The target was the CutA-like periplasmic cation tolerance protein from Fokinia.

Target sequence: MISIIYTTFQTTHDAKEIAMKILHEKLAFCVNLIPGAQSFYLSEGKMQNIEEVVLLIKTVEKCEDNLMKFISVHHPYDIPFIAKIASIPKDKCNDLYVNWLQTSEQHNFS

Starting antibody Fv, numbered sequentially along each chain: VH: QVQLVQSGAEVKKPGSSVKVSCKASGGWSPGDPIDISWVRQAPGQGLEWMGGIFVPLGTANYAQKFQGRVTITADESTSTAYMELSSLRSEDTAVYYCARIQPRGFMDVWGQGTTVTVSS VL: DIQMTQSPSSVSTSVGDRVTITCRASQDTYNALAWYQQKPGKAPKLLIYDADKLQSGVPSRFSGSGSGTDFTLTISTLQPEDFATYYCQQYYNKRYTFGGGTKVDIK

Computed backbone of the complex, before any changes:
């Protein structure tokens, strides 16, 4: 099973830092950073609008809990949103990628 | 194993600045997410985090108390981090430590400390 | 910021005693908590990380326990070299704060 974890950061620097740490700790095999998200929400009854960087973190099921905890510990927000948004069976992913992941899982995952 | 070696003791006048260095004796591995923090300890007092730097990106973060007075930098080519504290006062008399932060957040390696004395 | 309340501030004790030091966080730390030992004139030394994990080379008489906001460092059988000051430190959310310290002195 391939898992995709979603979270957001205010700055590209913070997003890059945690992406590098995640990969160094072997908690994921890929992190996508997508800048330019417009986030709208209510705070104390008032509309807020901020720009964010979206992180999509591709990992394997066995790393999910450790990855979620790692993100929580390192996230600069008081109340970050951190969630698994996809669980993808291997037969729903292209063979070359699954083969690469299986090889990487033996060498590059904790 | 990595050791952090700090610059020697300093005696400074009020209103001046001090710059303390912290060199990793075995160097930093390229691409490692090196994170160096600075912690001070006034005589008879506890430990106080001042700030740190994530070396690969050169991004520093500071404790609110020191914002505007402290500058933390790193030189990857020499495997050395620096902390500069400006507008020194007698209350800044302390031992200043650098520490390597593990990616998980704890400080596993500490420098030997640098005594800074601020006296008129 | 997460406030760390450490108690007791000092304890007088004897070699062979069991020593318990507590640390309370003002909010959940998700077990991102470390314990350090500091002897006079020396840099702090890591003992415990992630609340209950013993750092390599640290004697097994040291143990950490607790979760959420309440944490304990235990020295099961105090040795002469264990007289020192002990600090907890939380590292949740890159907002590193230390407890006030606990001095463990000879009785």
């Amino acid at each position: 099973m391939i898992s995709i974890i979603y979270t957001t950061f205010q700055t590209t620097h913070d997003a890059k830092e945690i992406a590098m740490k995640i990969l160094h700790e072997k908690l994921a095999f890929c992190v996508n950073l997508i800048p330019g998200a417009q986030s709208f929400y209510l705070s104390e009854g008032k509309m807020q609008n901020i720009e964010e960087v979206v992180l999509l973190i591709k990992t394997v099921e066995k790393c999910e809990d450790n990855l979620m905890k790692f993100i929580s510990v390192h996230h600069p927000y008081d109340i970050p949103f951190i969630a698994k948004i996809a669980s993808i069976p291997k037969d729903k992913c292209n063979d070359l990628y699954v083969n690469w992941l299986q090889t990487s899982e033996q060498h590059n995952f904790s | 194993q990595v050791q952090l070696v700090q610059s020697g003791a300093e005696v400074k006048k009020p209103g001046s600045s001090v710059k303390v260095s912290c060199k990793a004796s075995g160097g930093w591995s390229p691409g490692d997410p090196i994170d160096i923090s600075w912690v001070r300890q006034a005589p008879g007092q506890g430990l106080e985090w001042m700030g740190g730097i994530f070396v690969p990106l050169g991004t520093a973060n500071y404790a609110q108390k020191f914002q505007g007075r402290v500058t933390i930098t790193a030189d990857e080519s020499t495997s050395t981090a620096y902390m500069e504290l400006s507008s020194l006062r007698s209350e800044d008399t302390a031992v200043y430590y650098c520490a390597r932060i593990q990616p998980r957040g704890f400080m596993d390696v500490w420098g030997q400390g640098t005594t800074v004395t601020v006296s008129s | 910021d997460i406030q760390m309340t450490q108690s007791p501030s000092s304890v007088s004790t004897s070699v062979g005693d069991r020593v318990t030091i507590t640390c309370r966080a003002s909010q959940d730390t998700y077990n991102a908590l470390a314990w350090y030992q500091q002897k006079p004139g020396k840099a702090p030394k890591l003992l415990i990380y992630d609340a209950d994990k013993l750092q390599s080379g640290v004697p097994s008489r040291f143990s950490g326990s607790g979760s959420g906001t309440d944490f304990t460092l235990t020295i099961s059988t105090l040795q002469p070299e264990d007289f020192a000051t002990y600090y907890c430190q939380q590292y949740y959310n890159k907002r590193y704060t230390f407890g006030g310290g606990t001095k463990v002195d000879i009785k």

All structures and binding effects described here were predicted by computation, and none was measured.

Swapping heavy Phe54 to Arg was expected to hurt greatly. The CDR-H2 ring had rested against target Glu17, Met20 and Lys21, and the mutant could not be placed reliably. That helical surface probably suited a flat, nonpolar group better than a flexible cation.

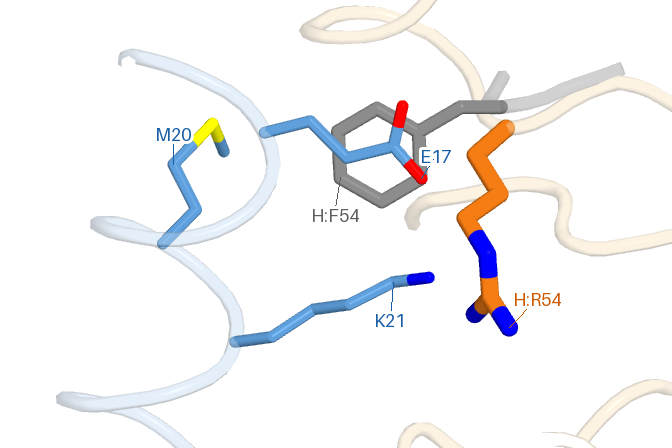
Heavy Phe54 to Arg, overlaid on the earlier pose near target Glu17, Met20 and Lys21, with the old side chain gray, the new one orange and target residues blue. Here and below, any dashes link polar atoms that lie close in one sampled model; the discussion ignores those that don't recur across predictions.

Light Tyr92 to Ile ranked better and became the working design. In CDR-L3, Tyr had leaned on target Val73, which Ile only grazed. Heavy Arg104 meanwhile lost its salt bridge to target Glu25 and gained a backbone hydrogen bond to target His74. These contacts did not clearly explain the gain.

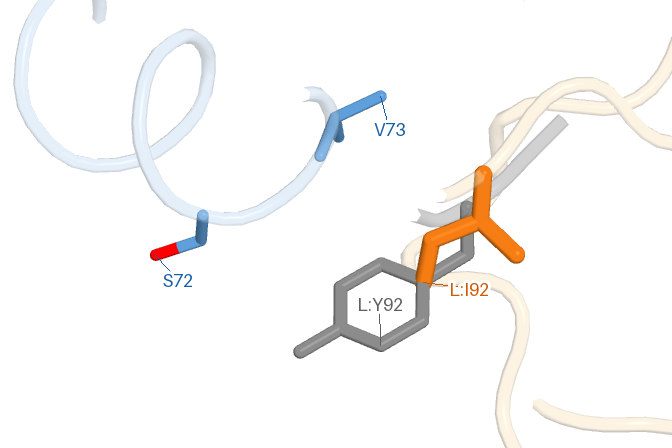
Light Tyr92 to Ile beside target Ser72 and Val73.

With heavy Asp35 changed to Phe, the design ranked far worse. This CDR-H1 Asp had formed a salt bridge with target Lys21 while sitting near the like charge of target Glu17. No dependable complex emerged with Phe, perhaps because a large ring fitted poorly beside those charged side chains.

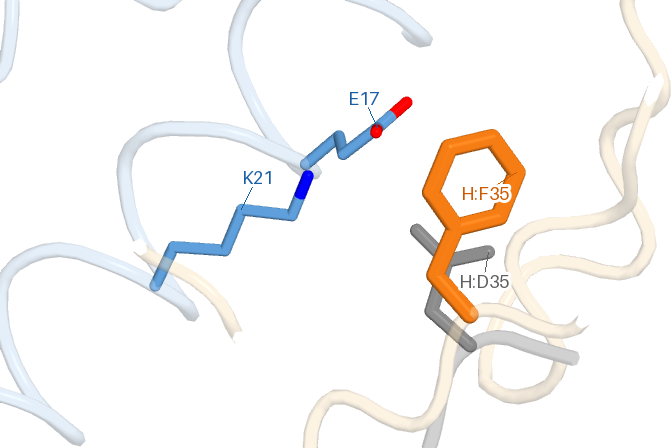
Heavy Asp35 to Phe near target Glu17 and Lys21.

Heavy Pro103 to Lys was expected to hurt badly. From CDR-H3, Pro had nestled against target Lys21, His24 and Glu25, with a backbone hydrogen bond to target His74. The mutant's position was uncertain; a long cation may have crowded the site or been repelled by Lys21.

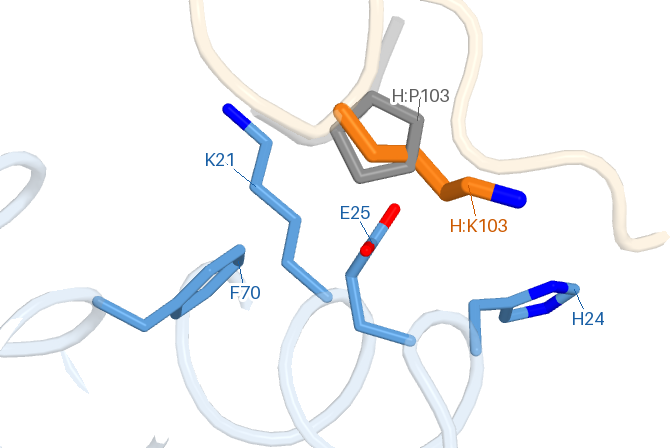
Heavy Pro103 to Lys with target Lys21, His24, Glu25 and Phe70.

The light Tyr30 to Arg mutant ranked far worse. The CDR-L1 Tyr had only brushed target Lys69, Ser72 and Val73, yet Arg left no credible binding arrangement. Repulsion from Lys69 was possible, but such faint contacts hardly explained so large a drop.

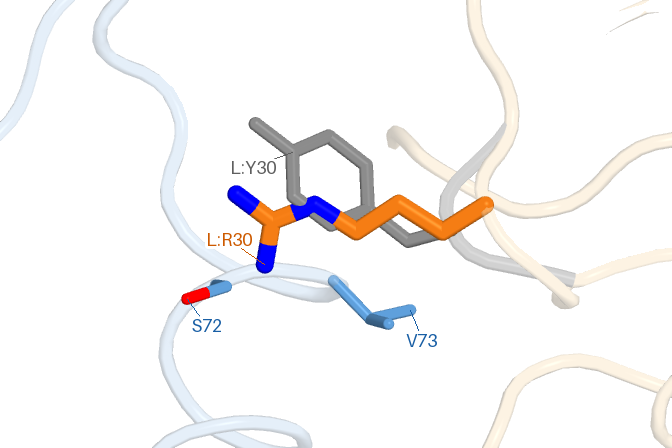
Light Tyr30 to Arg, overlaid on the earlier pose near target Ser72 and Val73.

Replacing heavy Phe54 with Lys was expected to hurt severely. As with Arg, no reliable complex replaced the ring's contacts with target Glu17, Met20 and Lys21. A possible charge pair with Glu17 apparently could not make up for the lost nonpolar surface.

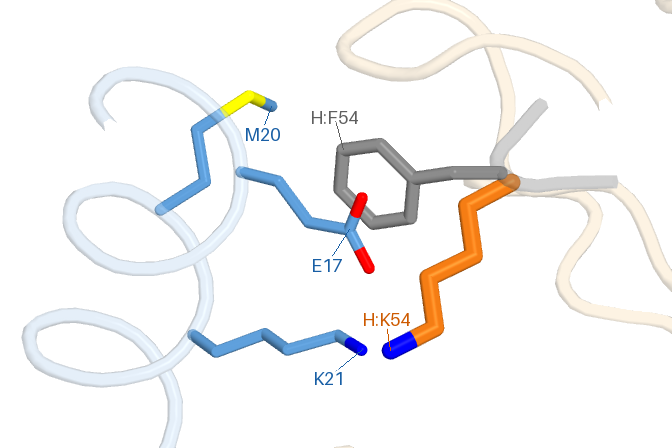
Heavy Phe54 to Lys, overlaid on the earlier pose near target Glu17, Met20 and Lys21.

Heavy Leu57 to Tyr ranked worse. In CDR-H2, Leu had lain against target Lys16 and Glu17. Tyr kept Lys16 and reached target His13 and Met20 but lost Glu17, suggesting that the larger side chain sat less comfortably along the helix.

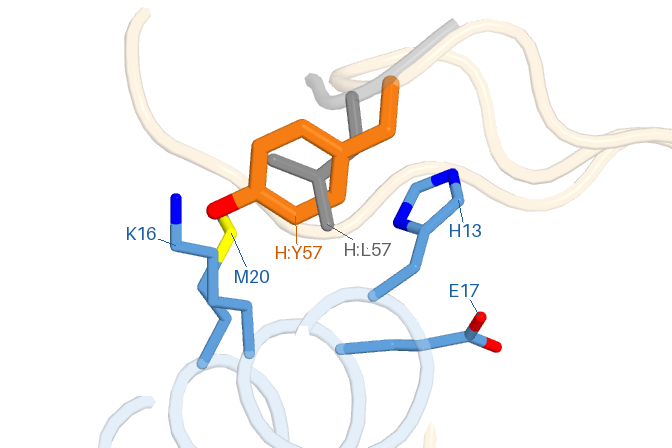
Heavy Leu57 to Tyr with target His13, Lys16, Glu17 and Met20.

Together, heavy Arg104 to Met, light Asn31 to Asp and light Asn93 to Lys were expected to help, and all were carried forward. In CDR-H3, Met exchanged Arg's contacts with target Glu25 and His74 for target Lys69, Phe70 and Val73, a largely nonpolar patch. Heavy Pro103 shifted from target His24 to Phe70. Light Asp31, like Asn, only skimmed Lys69. Light Lys93 retained the backbone-to-backbone hydrogen bond with Val73 and added a hydrogen bond to the backbone of target Tyr77. No single swap could be credited.

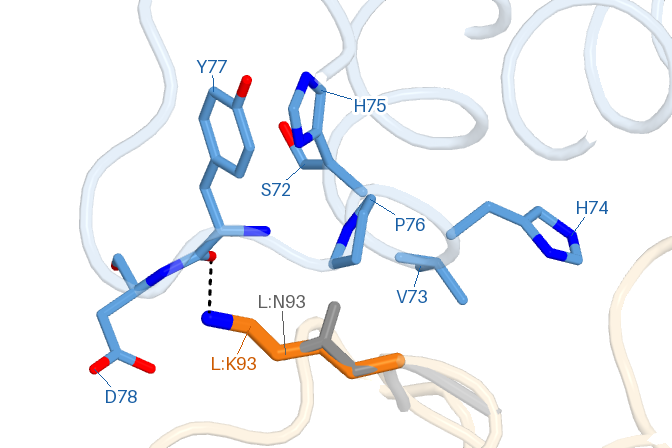
Light Asn93 to Lys beside target Ser72 through Asp78.

A mutant combining heavy Leu57 to Tyr, Thr59 to Ile and Pro103 to Asp with light Tyr30 to Ala ranked far worse. Previously, Leu57 had contacted target Lys16, Glu17 and Met20, Thr59 had grazed target His13, Pro103 had met target Lys21, Glu25 and Phe70, and Tyr30 had rested on target Ser72. The new complex was too uncertain to interpret, although Tyr57 had already been unfavorable alone.

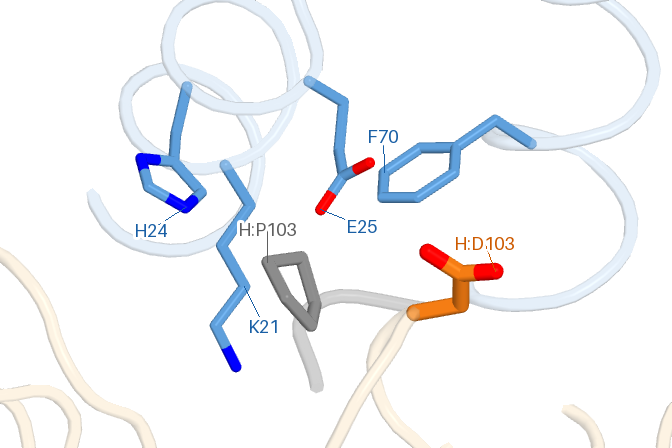
Heavy Pro103 to Asp with target Lys21, His24, Glu25 and Phe70.

Heavy Pro103 to Asn was expected to make little difference and was not kept. Asn preserved the contacts with target Lys21, Glu25 and Phe70 and the backbone hydrogen bond to target His74, adding hydrogen bonds to target His24 and Glu25. A compact, neutral residue thus seemed acceptable, with the new bonds perhaps only repaying the cost of shedding water.

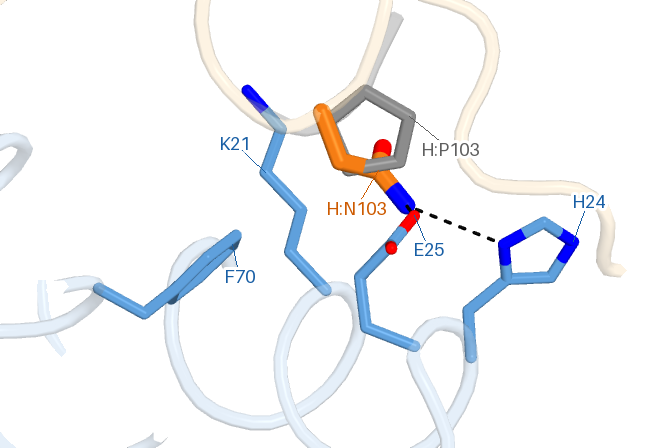
Heavy Pro103 to Asn with target Lys21, His24, Glu25 and Phe70.

In this working design, heavy Leu57 to Tyr ranked far worse. Leu now spanned target Lys16, Glu17 and Met20, whereas Tyr gave no trustworthy placement. The penalty exceeded the earlier one, possibly because Leu had settled more closely against the helix.

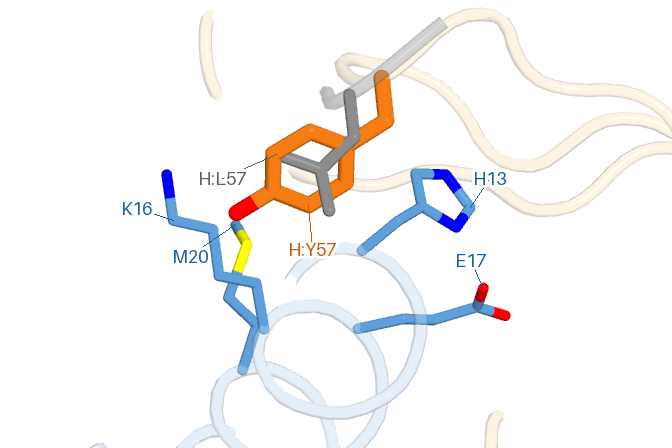
Heavy Leu57 to Tyr near target His13, Lys16, Glu17 and Met20.

Heavy Asp35 to Asn, Leu57 to Met and Pro103 to Leu, joined by light Tyr30 to His, were expected to hurt substantially. The swaps removed the charge paired with target Lys21 and altered side chains facing target Met20, Phe70 and Ser72, respectively. Without a reliable complex, the loss could not be traced to any one of them.

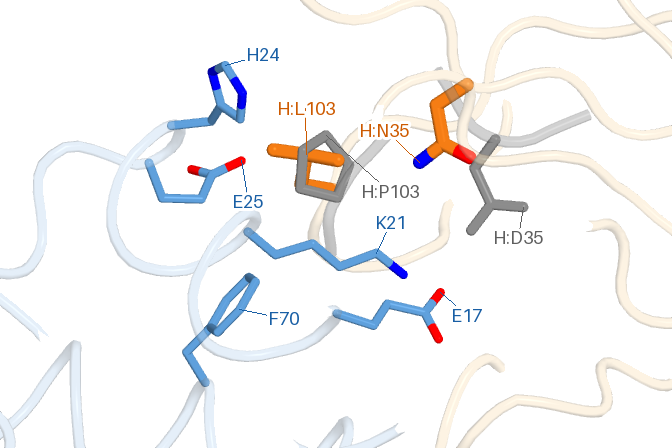
Heavy Pro103 to Leu and Asp35 to Asn with target Glu17, Lys21, His24, Glu25 and Phe70.

Changing light Tyr30 to Gly gave a mutant that ranked worse. The contact with target Ser72 disappeared, and Gly made no lasting replacement. Light Asp31 gained a salt bridge to target Lys69 and light Lys93 a hydrogen bond to the target His75 backbone, but light Lys53 came near the like charge of Lys69. The ring may have both covered the target and steadied its own loop.

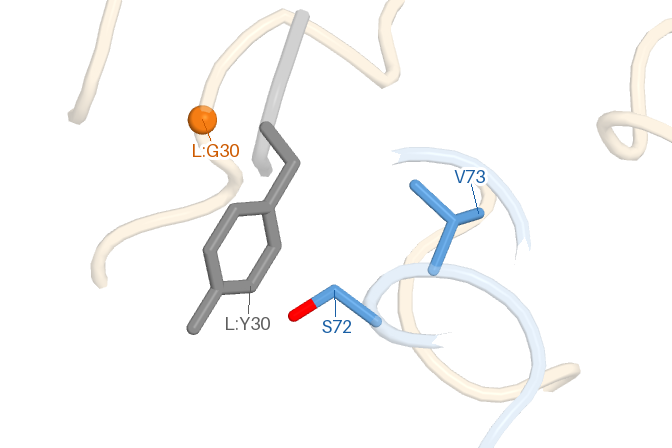
Light Tyr30 to Gly beside target Ser72 and Val73.

Light Tyr91 to Pro was expected to help and entered the working design. Both CDR-L3 residues made only glancing contact with target Val73, so the benefit was probably indirect, perhaps through loop shape. Light Tyr30 settled onto Val73, light Asp50 formed a salt bridge with target Lys69, and light Lys93 gained contact with target Pro76 while losing its hydrogen bond to target Tyr77.

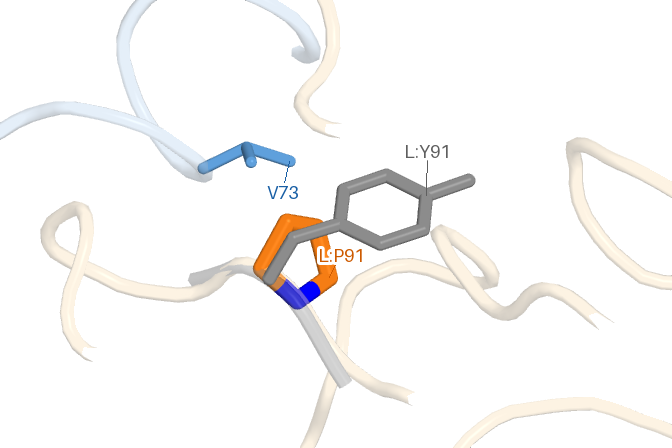
Light Tyr91 to Pro beside target Val73.

The combination of heavy Phe54 to Asp, Pro103 to Gln and Met104 to Ser with light Pro91 to Val ranked far worse. Phe54 had covered target Glu17, Met20 and Lys21, Pro103 and Met104 had shared target Phe70, and Pro91 had brushed target Val73. No convincing complex remained. Losing so much nonpolar surface was a plausible cause, though the swaps were not separated.

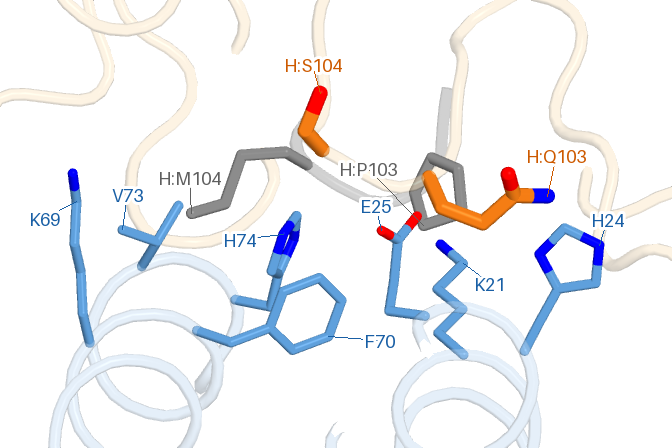
Heavy Pro103 to Gln and Met104 to Ser with target Lys21, His24, Glu25, Lys69, Phe70, Val73 and His74.

Heavy Pro33 to Val, Asp35 to Thr and Met104 to Arg, together with light Thr29 to Ser, ranked better and were adopted. In CDR-H1, Val33 added target Met20 to Pro's contacts with target Lys21 and His24. Thr35 gave up both the Lys21 salt bridge and the repulsion from target Glu17, showing that the bridge was dispensable here. Arg104 left target Lys69, Phe70 and Val73 to form a salt bridge with target Glu25, and Ser29 lost Thr's faint contact with Val73. Heavy Pro103 regained His24 but lost Phe70 and its bond to target His74. Light Tyr30 and Asp31 closed on Lys69 as light Asp50 lost its salt bridge there. The gain could be assigned only to the group.

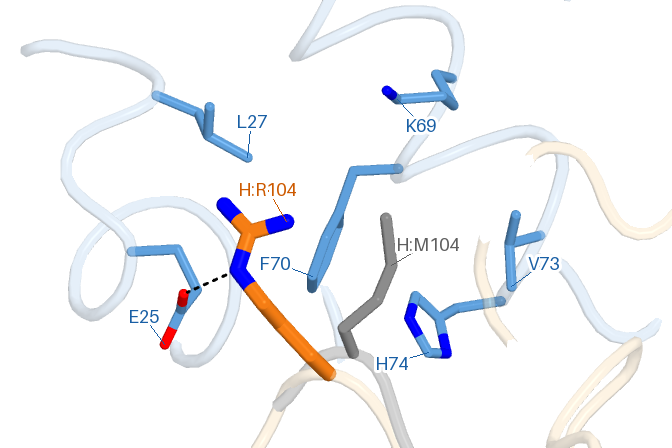
Heavy Met104 to Arg with target Glu25, Leu27, Lys69, Phe70, Val73 and His74.

This mutant was the best overall, ranking far better than the start, with a confidently predicted interface.

Final sequence: VH: QVQLVQSGAEVKKPGSSVKVSCKASGGWSPGDVITISWVRQAPGQGLEWMGGIFVPLGTANYAQKFQGRVTITADESTSTAYMELSSLRSEDTAVYYCARIQPRGFMDVWGQGTTVTVSS VL: DIQMTQSPSSVSTSVGDRVTITCRASQDSYDALAWYQQKPGKAPKLLIYDADKLQSGVPSRFSGSGSGTDFTLTISTLQPEDFATYYCQQPIKKRYTFGGGTKVDIK

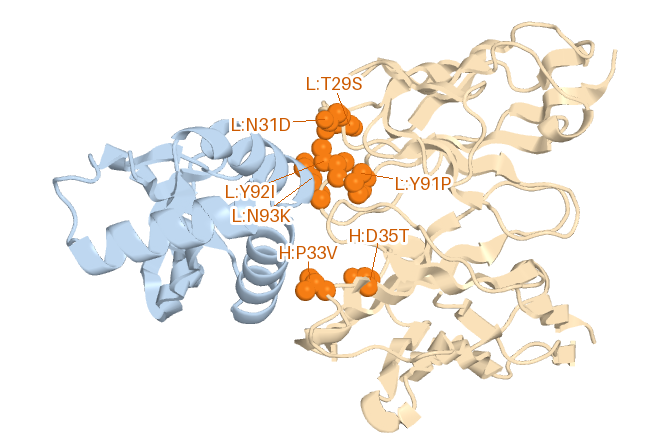
The final complex, with the target pale blue, the binder pale orange and side chains differing from the start as orange spheres.

The predictions favored nonpolar cover over the target helix bearing Lys16 to His24, supplied by heavy Val33, Phe54, Pro56 and Leu57. They also favored a compact, neutral residue at heavy 103, Pro or Asn, beside target Lys21 and Glu25. Around target Val73, they favored light Tyr30, Ala32 and Ile92, with Pro at light 91 and a backbone hydrogen bond from light 93. Complementary charges completed the modelled interface, though none was tested alone: heavy Arg104 with target Glu25, light Asp31 with target Lys69, light Lys93 with target Asp78, and light Lys94 with target Asp14 and Glu17. The predictions disfavored cations at heavy 54 and 103, aromatic bulk at heavy 35 and 57, and Arg or Gly in place of the ring at light 30.